User: I have an antibody Fv designed against a type II toxin-antitoxin system RelE/ParE family toxin from Paludibaculum.

Target: MDFHFADRALERLYTHNEGASKYPAEVVRLFLRRVRHIESAQDIRDLRTPRSLHFEKLSGKLAGLCSLRLNDQCRLIFSEEETKAGKGIAIREISKHYGD

Starting design: VH: DVQLQESGPSLVKPSQTLSLTCSVTGDSITSDGWSWIRKFPGNRLEYMGYVFTDGSAYYNPSLKSRISITRDTSKNQYYLDLNSVTTEDTATYYCANGDFDYWGQGTLVTVSA VL: DIVLTQSPATLSVTPGNSVSLSCRASQSVDEFVHWYQQKSHESPRLLIKYTSERESGIPSRFRGRGRGTRFRLSINSVETEDFGMYFCQQVISSPWTFGGGTKLEIK

In silico complex, binder last:
């Protein structure tokens, strides 16, 4: 599946492991796992099926965005976009979810 | 304590539609994705497809023209319909959740004249 | 479709000995391999997710490793309850294909 990073820091984290010390090691590992999954997926439905990923379409002022669980504390925020090759994904943020 | 149970006919004639039900207890079917998997004689497993939390479905391309997976949230059930069966569709059919940590017991369906 | 090839097809072992089961993918599946056990007349039981993450309640004698195209499931000190079929599955790209299985049997 086509994808790109809307955040240069996340791009550098994926491509060069830059800035990894800003995150818990578990969060970096799960981020990298999920980006590699996105890269290899046939379409977004490969990301929606596992219950443990907690796929959500966001609403309100975040409408048009989606999230996936990285761990109990962090989620990956992204959007679907049109590309020259069809639909793709823009990876936007690792978001901390304080709560419970 | 999620439990899945397959039900339906054990014998289906060639060219007919195989229809199975998976009944889910201990959780709402809207909180997970739900899969159908079958095991052929000789122990080969095939992933058939699933229904998402929003009710939409994905089908294995090898079955796409023949398969339909639907659900009824009021009964907490999801369904497999496989059209135009042949003896090669003889298998044990399993339902499973999206993480594959809960499986039904399986139901053997024989396709025979 | 991504093809998973399991070897050996049958593995005979005396309880107390250790074994290693192989799963090879036709293309890279990164770490996206799950392992299942299936005993006679039972449904598959998920043992290990993502190559090495044991499911709750799975004994520590079950260990997985690998990356890319080559994966192994190790069972240290096989117990009599461990005999049955073992399957690998790739979960990186649909359809989520399974290997042909390895039968673990008593020697």
């Amino acid at each position: 599946m086509d994808f790109h990073f809307a955040d240069r820091a996340l791009e550098r984290l994926y491509t060069h492991n830059e800035g990894a010390s800003k995150y818990p090691a578990e969060v970096v590992r799960l981020f990298l796992r999920r980006v590699r999954h996105i890269e290899s997926a046939q379409d977004i439905r490969d990301l929606r099926t596992p219950r443990s990923l907690h796929f959500e379409k966001l609403s309100g002022k975040l409408a048009g965005l989606c999230s996936l669980r990285l761990n109990d504390q962090c989620r990956l925020i992204f959007s679907e976009e049109e590309t020259k090759a069809g639909k793709g994904i823009a990876i936007r943020e690792i978001s901390k979810h304080y709560g419970d | 304590d999620v439990q899945l149970q397959e039900s339906g006919p054990s014998l289906v004639k060639p060219s007919q539609t195989l229809s199975l039900t998976c009944s889910v207890t201990g959780d709402s079917i809207t909180s997970d994705g739900w899969s159908w998997i079958r095991k052929f004689p000789g122990n080969r497993l095939e992933y058939m497809g699933y229904v998402f939390t929003d009710g939409s479905a994905y089908y294995n391309p090898s079955l796409k023209s023949r398969i339909s997976i639907t659900r009824d949230t009021s009964k907490n059930q999801y369904y497999l319909d496989l059209n135009s069966v042949t003896t090669e569709d003889t298998a044990t059919y399993y339902c499973a959740n999206g993480d594959f940590d809960y499986w039904g017991q399986g139901t053997l369906v024989t396709v025979s004249a | 479709d991504i093809v998973l090839t399991q070897s050996p097809a049958t593995l005979s072992v005396t309880p107390g000995n250790s074994v290693s089961l192989s799963c090879r993918a036709s293309q890279s599946v990164d770490e996206f391999v799950h392992w299942y056990q299936q005993k006679s007349h039972e449904s598959p039981r998920l043992l290990i997710k993502y190559t090495s993450e044991r499911e709750s309640g799975i004994p520590s004698r079950f260990r997985g490793r690998g990356r890319g195209t080559r994966f192994r499931l190790s069972i240290n000190s096989v117990e009599t309850e461990d005999f049955g079929m073992y399957f690998c599955q790739q979960v990186i790209s649909s359809p989520w294909t399974f290997g042909g299985g390895t039968k673990l049997e008593i020697k």

How does it sit on the toxin?

Model: It covers an arginine-rich, largely helical surface. All structures and outcomes here are computed by a structure prediction model, with no experimental check. Numbering runs sequentially along each chain, rather than by an antibody scheme.

Light-chain Asp30, Glu31 and Glu53 form salt bridges with a patch made of target Arg29, Arg33 and Arg36, while CDR-L3 meets target Ser40, Asp46 and Thr49. The heavy-chain loops cover target Arg45 and the stretch from Arg48 to Ser52. This design is the current lead until a variant beats it.

User: What does light-chain p.Glu31Asn do?

Model: This variant is expected to be a much weaker binder. In CDR-L1, Glu31 lies against target Arg33 and forms salt bridges with it and Arg36. With asparagine, the model cannot place the antibody reliably. A shorter, neutral side chain probably cannot replace that charge pairing.

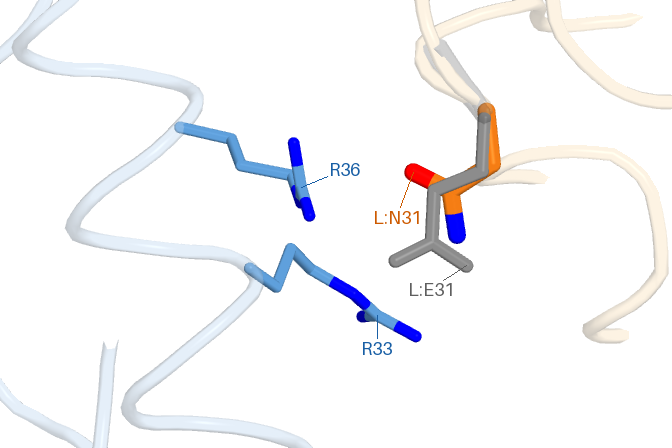
Light-chain p.Glu31Asn, with the old side chain in gray, the new one in orange, and target Arg33 and Arg36 in blue. Only one of the repeated predictions is pictured each time, with dashes for its possible hydrogen bonds; the text goes by what most predictions agree on, which may be fewer bonds.

User: And heavy-chain p.Asp99Leu?

Model: It comes out far behind in the prediction. Asp99, in CDR-H3, rests against target Pro50 and Arg51 and hydrogen-bonds to the backbone of Arg51 and Ser52, as well as the Ser52 side chain. The variant has no dependable binding mode, plausibly because leucine's side chain cannot make those bonds.

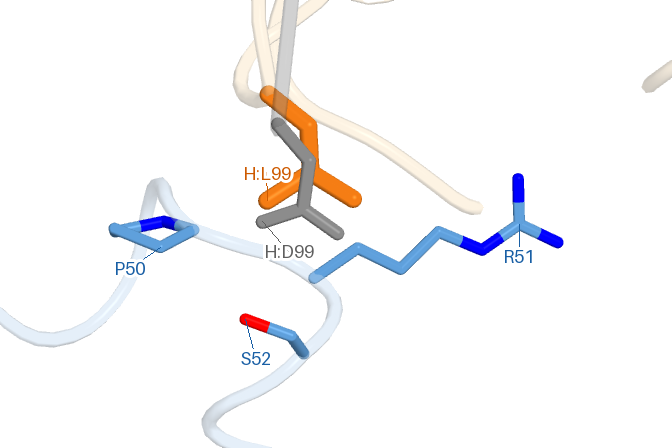
Heavy-chain p.Asp99Leu beside target Pro50, Arg51 and Ser52.

User: How about light-chain p.Ser93Glu?

Model: The mutation is predicted to be very harmful. Ser93, in CDR-L3, only grazes target Ser40, Gln42 and Asp46, yet glutamate leaves the antibody's placement uncertain. Crowding or repulsion from Asp46 could be responsible, though the contacts do not settle it.

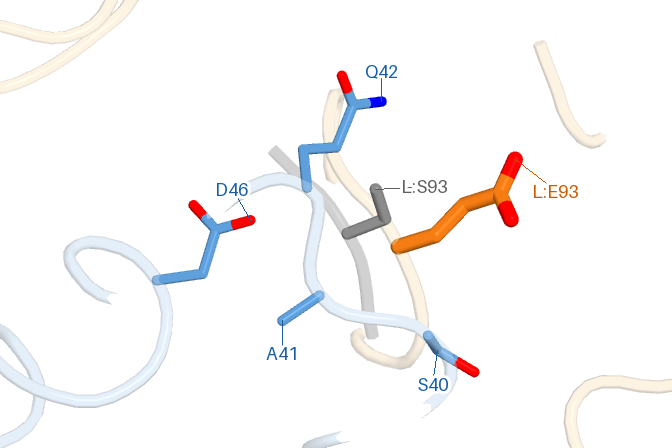
Light-chain p.Ser93Glu near target Ser40, Ala41, Gln42 and Asp46.

User: What happens with light-chain p.Glu53Met?

Model: It is predicted to destabilize the complex severely. Glu53, in CDR-L2, forms salt bridges with target Arg29 and Arg33, and no trustworthy arrangement emerges with methionine. Methionine is long and flexible too, which suggests that the charge is what matters.

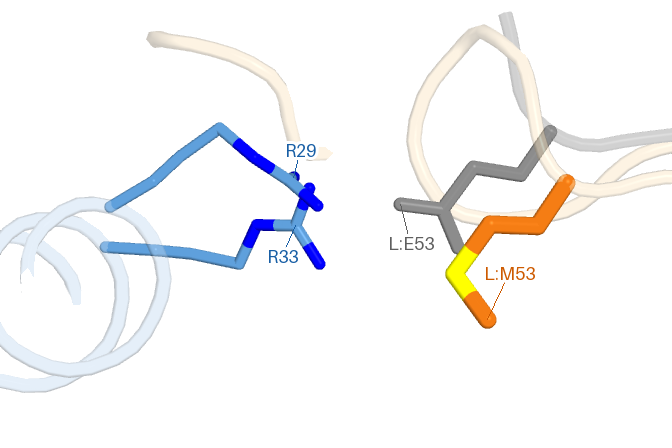
Light-chain p.Glu53Met with target Arg29 and Arg33.

User: And heavy-chain p.Asp54Asn?

Model: This is expected to hurt badly. Asp54, in CDR-H2, makes a salt bridge with target Arg48, while the variant cannot be positioned with confidence. Asparagine keeps nearly the same shape, so losing the negative charge is the likely cause.

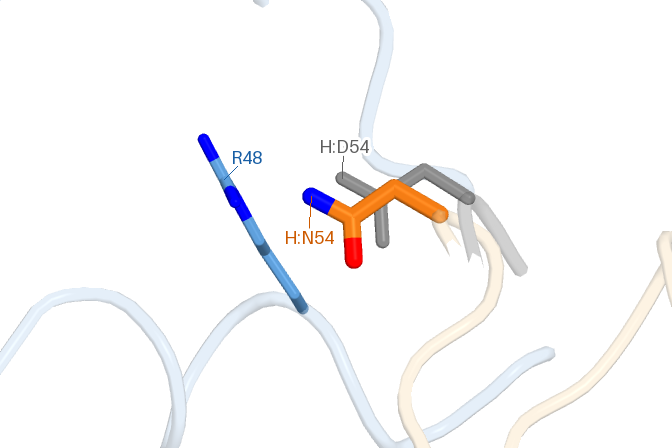
Heavy-chain p.Asp54Asn next to target Arg48.

User: What about light-chain p.Ile92Pro?

Model: It is predicted to be harmless, but offers no gain. Proline sits against target Ser40 as isoleucine does, and light-chain Phe32 picks up contact with target Arg36 and Ser40. This CDR-L3 position apparently accepts either nonpolar residue. The starting design remains the current lead.

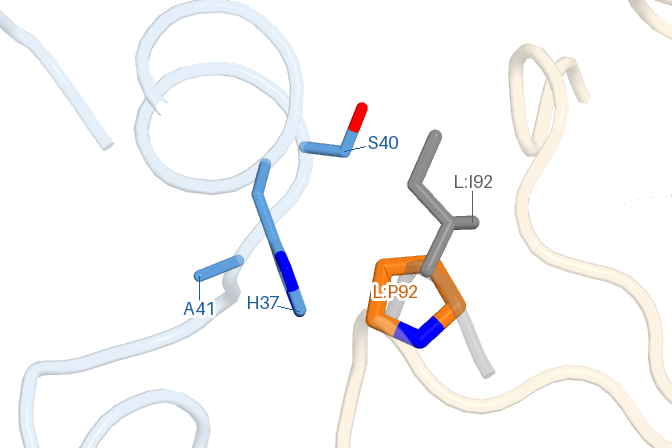
Light-chain p.Ile92Pro near target His37, Ser40 and Ala41.

User: How does light-chain p.Tyr50Arg fare?

Model: It falls far behind in the prediction. Tyr50, in CDR-L2, lies against target Arg33, and with arginine the model finds no convincing fit. An aromatic ring is a good partner for arginine, whereas another positive charge is probably repelled by this basic helix.

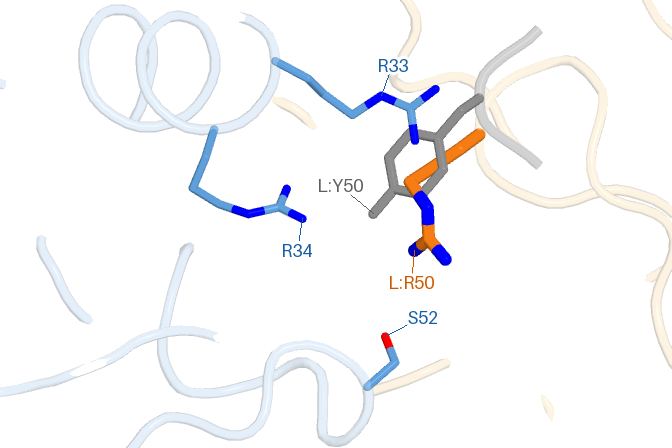
Light-chain p.Tyr50Arg with target Arg33, Arg34 and Ser52.

User: And heavy-chain p.Thr53Asn?

Model: This variant comes out ahead in the prediction and becomes the current lead. Thr53, in CDR-H2, has no consistent contact with the target, and asparagine just brushes target Arg48. Elsewhere, light-chain Trp96 gains contact with target Asp46. These small changes do not clearly explain the improvement.

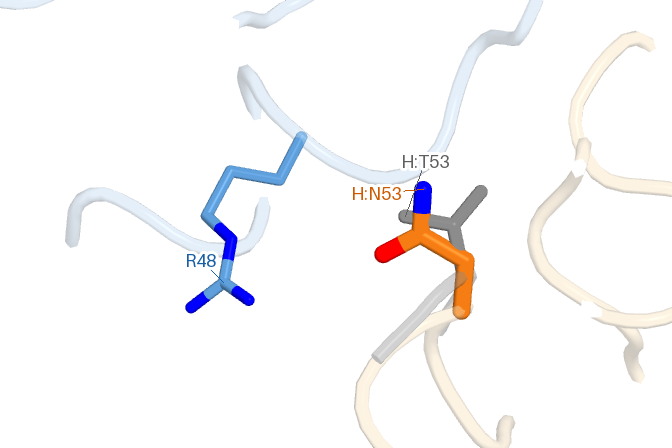
Heavy-chain p.Thr53Asn beside target Arg48.

User: What does heavy-chain p.Asp99Leu do on this background?

Model: Again, the variant is expected to be a much weaker binder. Leucine removes the carboxylate that hydrogen-bonds to the target at Arg51 and Ser52, and the modelled placement is unreliable. Heavy-chain Asn53 does not appear to compensate, so Asp99 stays.

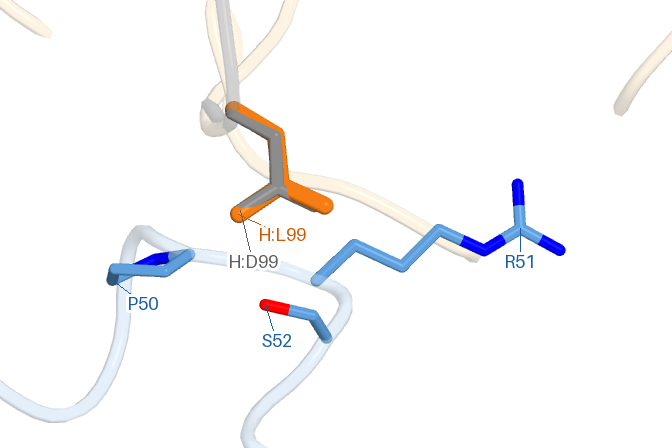
Heavy-chain p.Asp99Leu laid onto the earlier design's pose, with target Pro50, Arg51 and Ser52.

User: How about light-chain p.Trp96Tyr?

Model: It is predicted to stabilize the complex. In CDR-L3, tryptophan rests against target Asp46 and Thr49. Tyrosine gives up the Thr49 contact but stays against Asp46 and hydrogen-bonds to it. Light-chain Ser94 gains a hydrogen bond to target Gln42, while heavy-chain Tyr50 loses its bonds to target Thr49 and the Arg45 backbone. Pairing a hydroxyl with the Asp46 carboxylate may help outweigh those losses. Tyr96 joins heavy-chain Asn53 in the current lead.

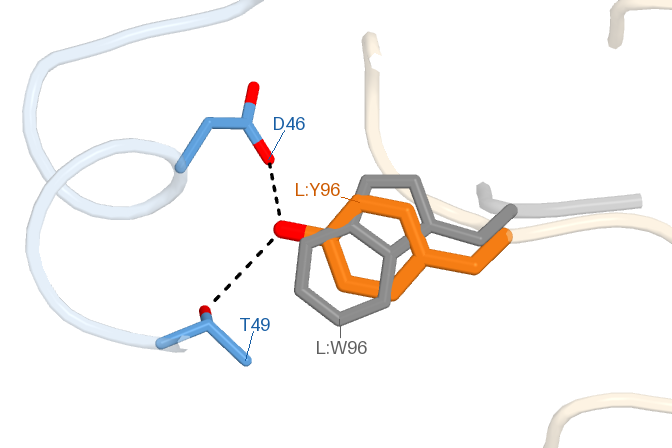
Light-chain p.Trp96Tyr with target Asp46 and Thr49.

User: What happens with heavy-chain p.Phe52Asp?

Model: The variant is expected to be a stronger binder. Phe52, in CDR-H2, lies across target Arg45, Arg48 and Thr49. Aspartate still touches Arg48 and Thr49 and adds a salt bridge to Arg48. Heavy-chain Tyr50 now hydrogen-bonds to target Asp46 and to the backbone of Arg45 and Asp46.

In exchange, the salt bridges from heavy-chain Asp54 to target Arg48 and from light-chain Glu31 to target Arg36 disappear, as does the packing of heavy-chain Asp99 against target Arg51. A small acid may suit Arg48 while letting Tyr50 settle differently. This mutation is carried forward too.

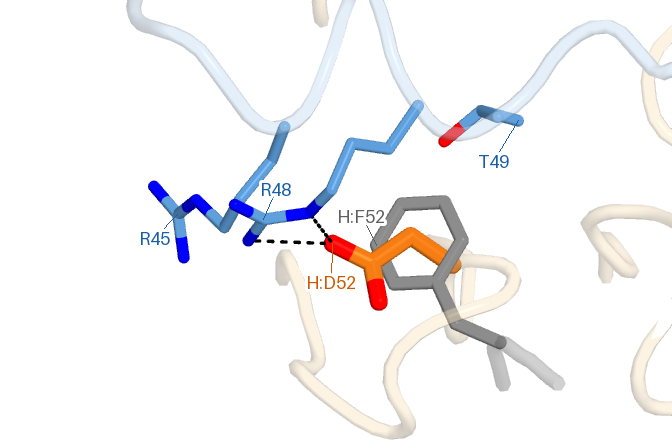
Heavy-chain p.Phe52Asp among target Arg45, Arg48 and Thr49.

User: And heavy-chain p.Tyr50Thr?

Model: It is predicted to be very harmful. Threonine at this CDR-H2 position keeps only the contact with target Thr49, losing tyrosine's hold on Arg45 and Asp46. Other contacts go too, including that of heavy-chain Ser56 with target Arg45. Heavy-chain Tyr58 gains a hydrogen bond to target Thr49, and light-chain Glu31 pairs with target Arg36 again. Even so, threonine seems too short to stand in for tyrosine.

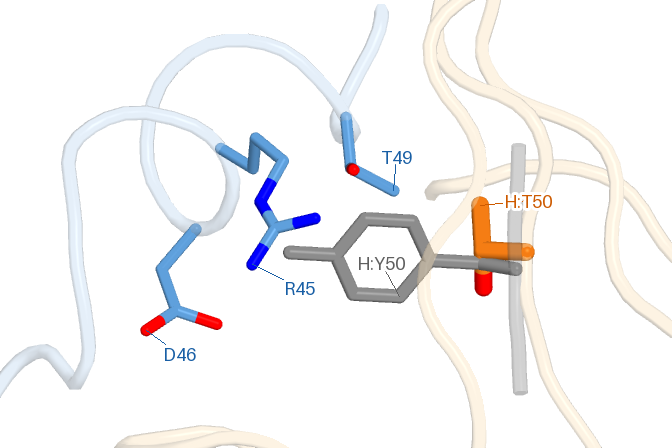
Heavy-chain p.Tyr50Thr with target Arg45, Asp46 and Thr49.

User: What about light-chain p.Ser93Gly?

Model: It comes out far behind the current lead in the prediction. Ser93 now hydrogen-bonds to the backbone of target Ser40, whereas glycine merely skims target Asp46. The bond from light-chain Ser94 to target Gln42 is lost, and heavy-chain contacts around target Arg45 rearrange. Removing the hydroxyl and making the backbone more flexible may unsettle the loop.

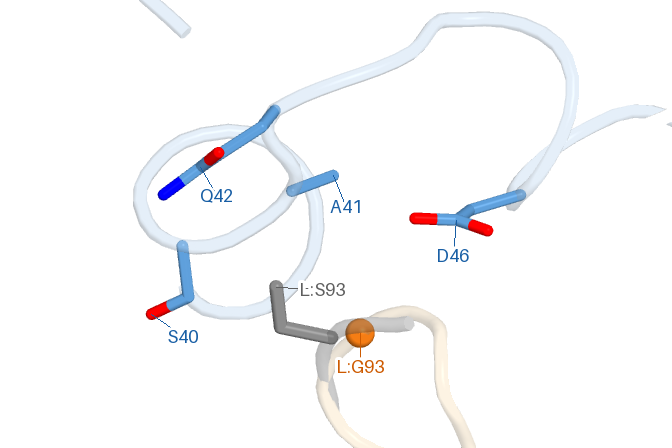
Light-chain p.Ser93Gly near target Ser40, Ala41, Gln42 and Asp46.

User: And light-chain p.Ser93Thr?

Model: This is predicted to be harmless, about level with the current lead, which keeps Ser93. Threonine preserves the hydrogen bond to the target Ser40 backbone and adds one to the Gln42 backbone. Taken with glutamate and glycine, this suggests that the position prefers a small side chain bearing a hydroxyl.

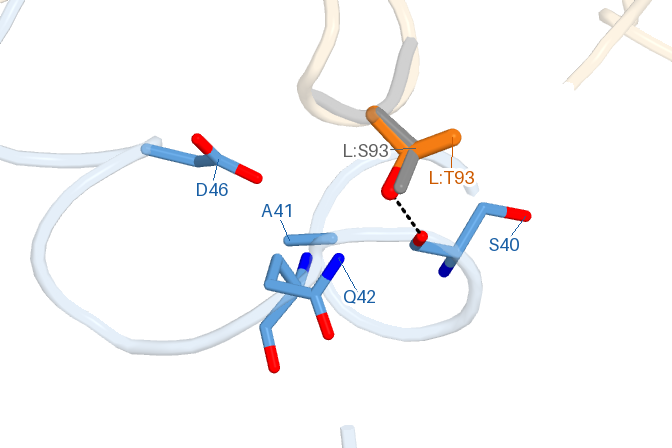
Light-chain p.Ser93Thr near target Ser40, Ala41, Gln42 and Asp46.

User: How does heavy-chain p.Tyr50Gln fare?

Model: It is expected to hurt greatly. Glutamine touches and hydrogen-bonds to target Thr49 but makes none of tyrosine's contacts with Arg45 and Asp46. Heavy-chain Asn53 and Ser56 also lose their packing against target Arg48 and Arg45, respectively. As with threonine, polarity alone seems no substitute for a rigid ring holding a hydroxyl far out.

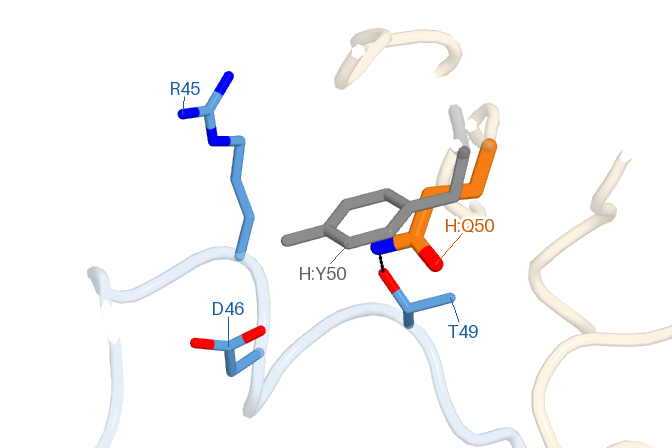
Heavy-chain p.Tyr50Gln with target Arg45, Asp46 and Thr49.

User: What does heavy-chain p.Gly98Asn do?

Model: It is predicted to destabilize the complex. Gly98, in CDR-H3, has only glancing contact with target Thr49 and Pro50. Asparagine presses against Thr49 and hydrogen-bonds to it, and the lost salt bridges to target Arg36 and Arg48 return. However, heavy-chain Tyr50 loses its packing against target Arg45 and its bonds to the Arg45 and Asp46 backbone. That probably costs more than the new contacts supply, and Gly98 stays.

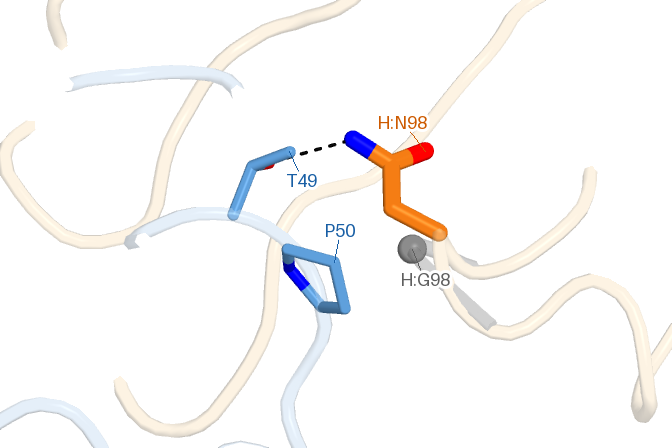
Heavy-chain p.Gly98Asn beside target Thr49 and Pro50.

User: And light-chain p.Ser94Gln?

Model: A much weaker binder is expected. Ser94, in CDR-L3, hydrogen-bonds through its backbone to target Gln42 and Asp46, and through its side chain to Asp46. Glutamine lies against Asp46 and keeps these bonds, except the one from its backbone to Asp46. Neighboring light-chain Ser93 loses its bond to the target Ser40 backbone. Salt bridges to target Arg36 and Arg48 return here too, but the larger side chain may disturb the loop's close fit.

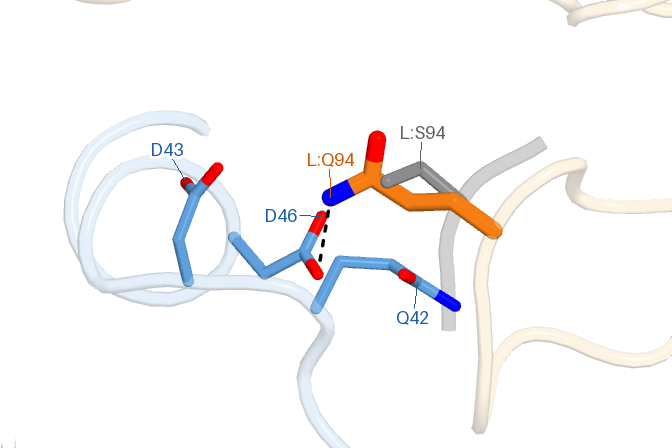
Light-chain p.Ser94Gln with target Gln42, Asp43 and Asp46.

User: Which design is best overall?

Model: The one combining heavy-chain p.Phe52Asp/p.Thr53Asn with light-chain p.Trp96Tyr. It comes out far ahead of the starting design in the prediction, with a confidently modelled interface.

Its sequence: VH: DVQLQESGPSLVKPSQTLSLTCSVTGDSITSDGWSWIRKFPGNRLEYMGYVDNDGSAYYNPSLKSRISITRDTSKNQYYLDLNSVTTEDTATYYCANGDFDYWGQGTLVTVSA VL: DIVLTQSPATLSVTPGNSVSLSCRASQSVDEFVHWYQQKSHESPRLLIKYTSERESGIPSRFRGRGRGTRFRLSINSVETEDFGMYFCQQVISSPYTFGGGTKLEIK

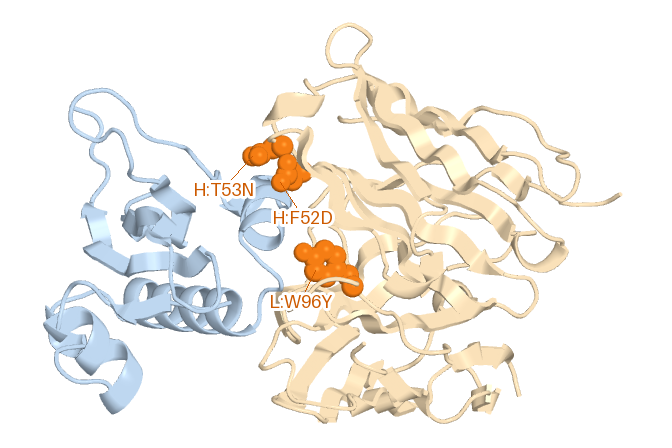
The whole final complex, with the target in pale blue, the binder in pale orange, and side chains that differ from the start as orange spheres.

User: What does this target want from a binder?

Model: The predictions favor acids facing the target's arginines: light-chain Glu31 and Glu53 at Arg33, and heavy-chain Asp52 at Arg48, with Asn53 alongside. Heavy-chain Asp54 is preferred to asparagine, at least while position 52 is phenylalanine. Heavy-chain Asp99 supplies a carboxylate for hydrogen bonds at target Arg51 and Ser52.

They also favor tyrosines: heavy-chain Tyr50 and light-chain Tyr96 bonding to target Asp46, and light-chain Tyr50 against target Arg33. Small residues do best nearby, with serine or threonine at light-chain 93, serine at light-chain 94 and glycine at heavy-chain 98.

The predictions argue against neutralizing those acids, putting a positive charge by target Arg33, stripping the hydroxyl from light-chain 93, or crowding the small positions. Extra contacts do not appear to pay when they disturb heavy-chain Tyr50 or the fit of CDR-L3 in the final design.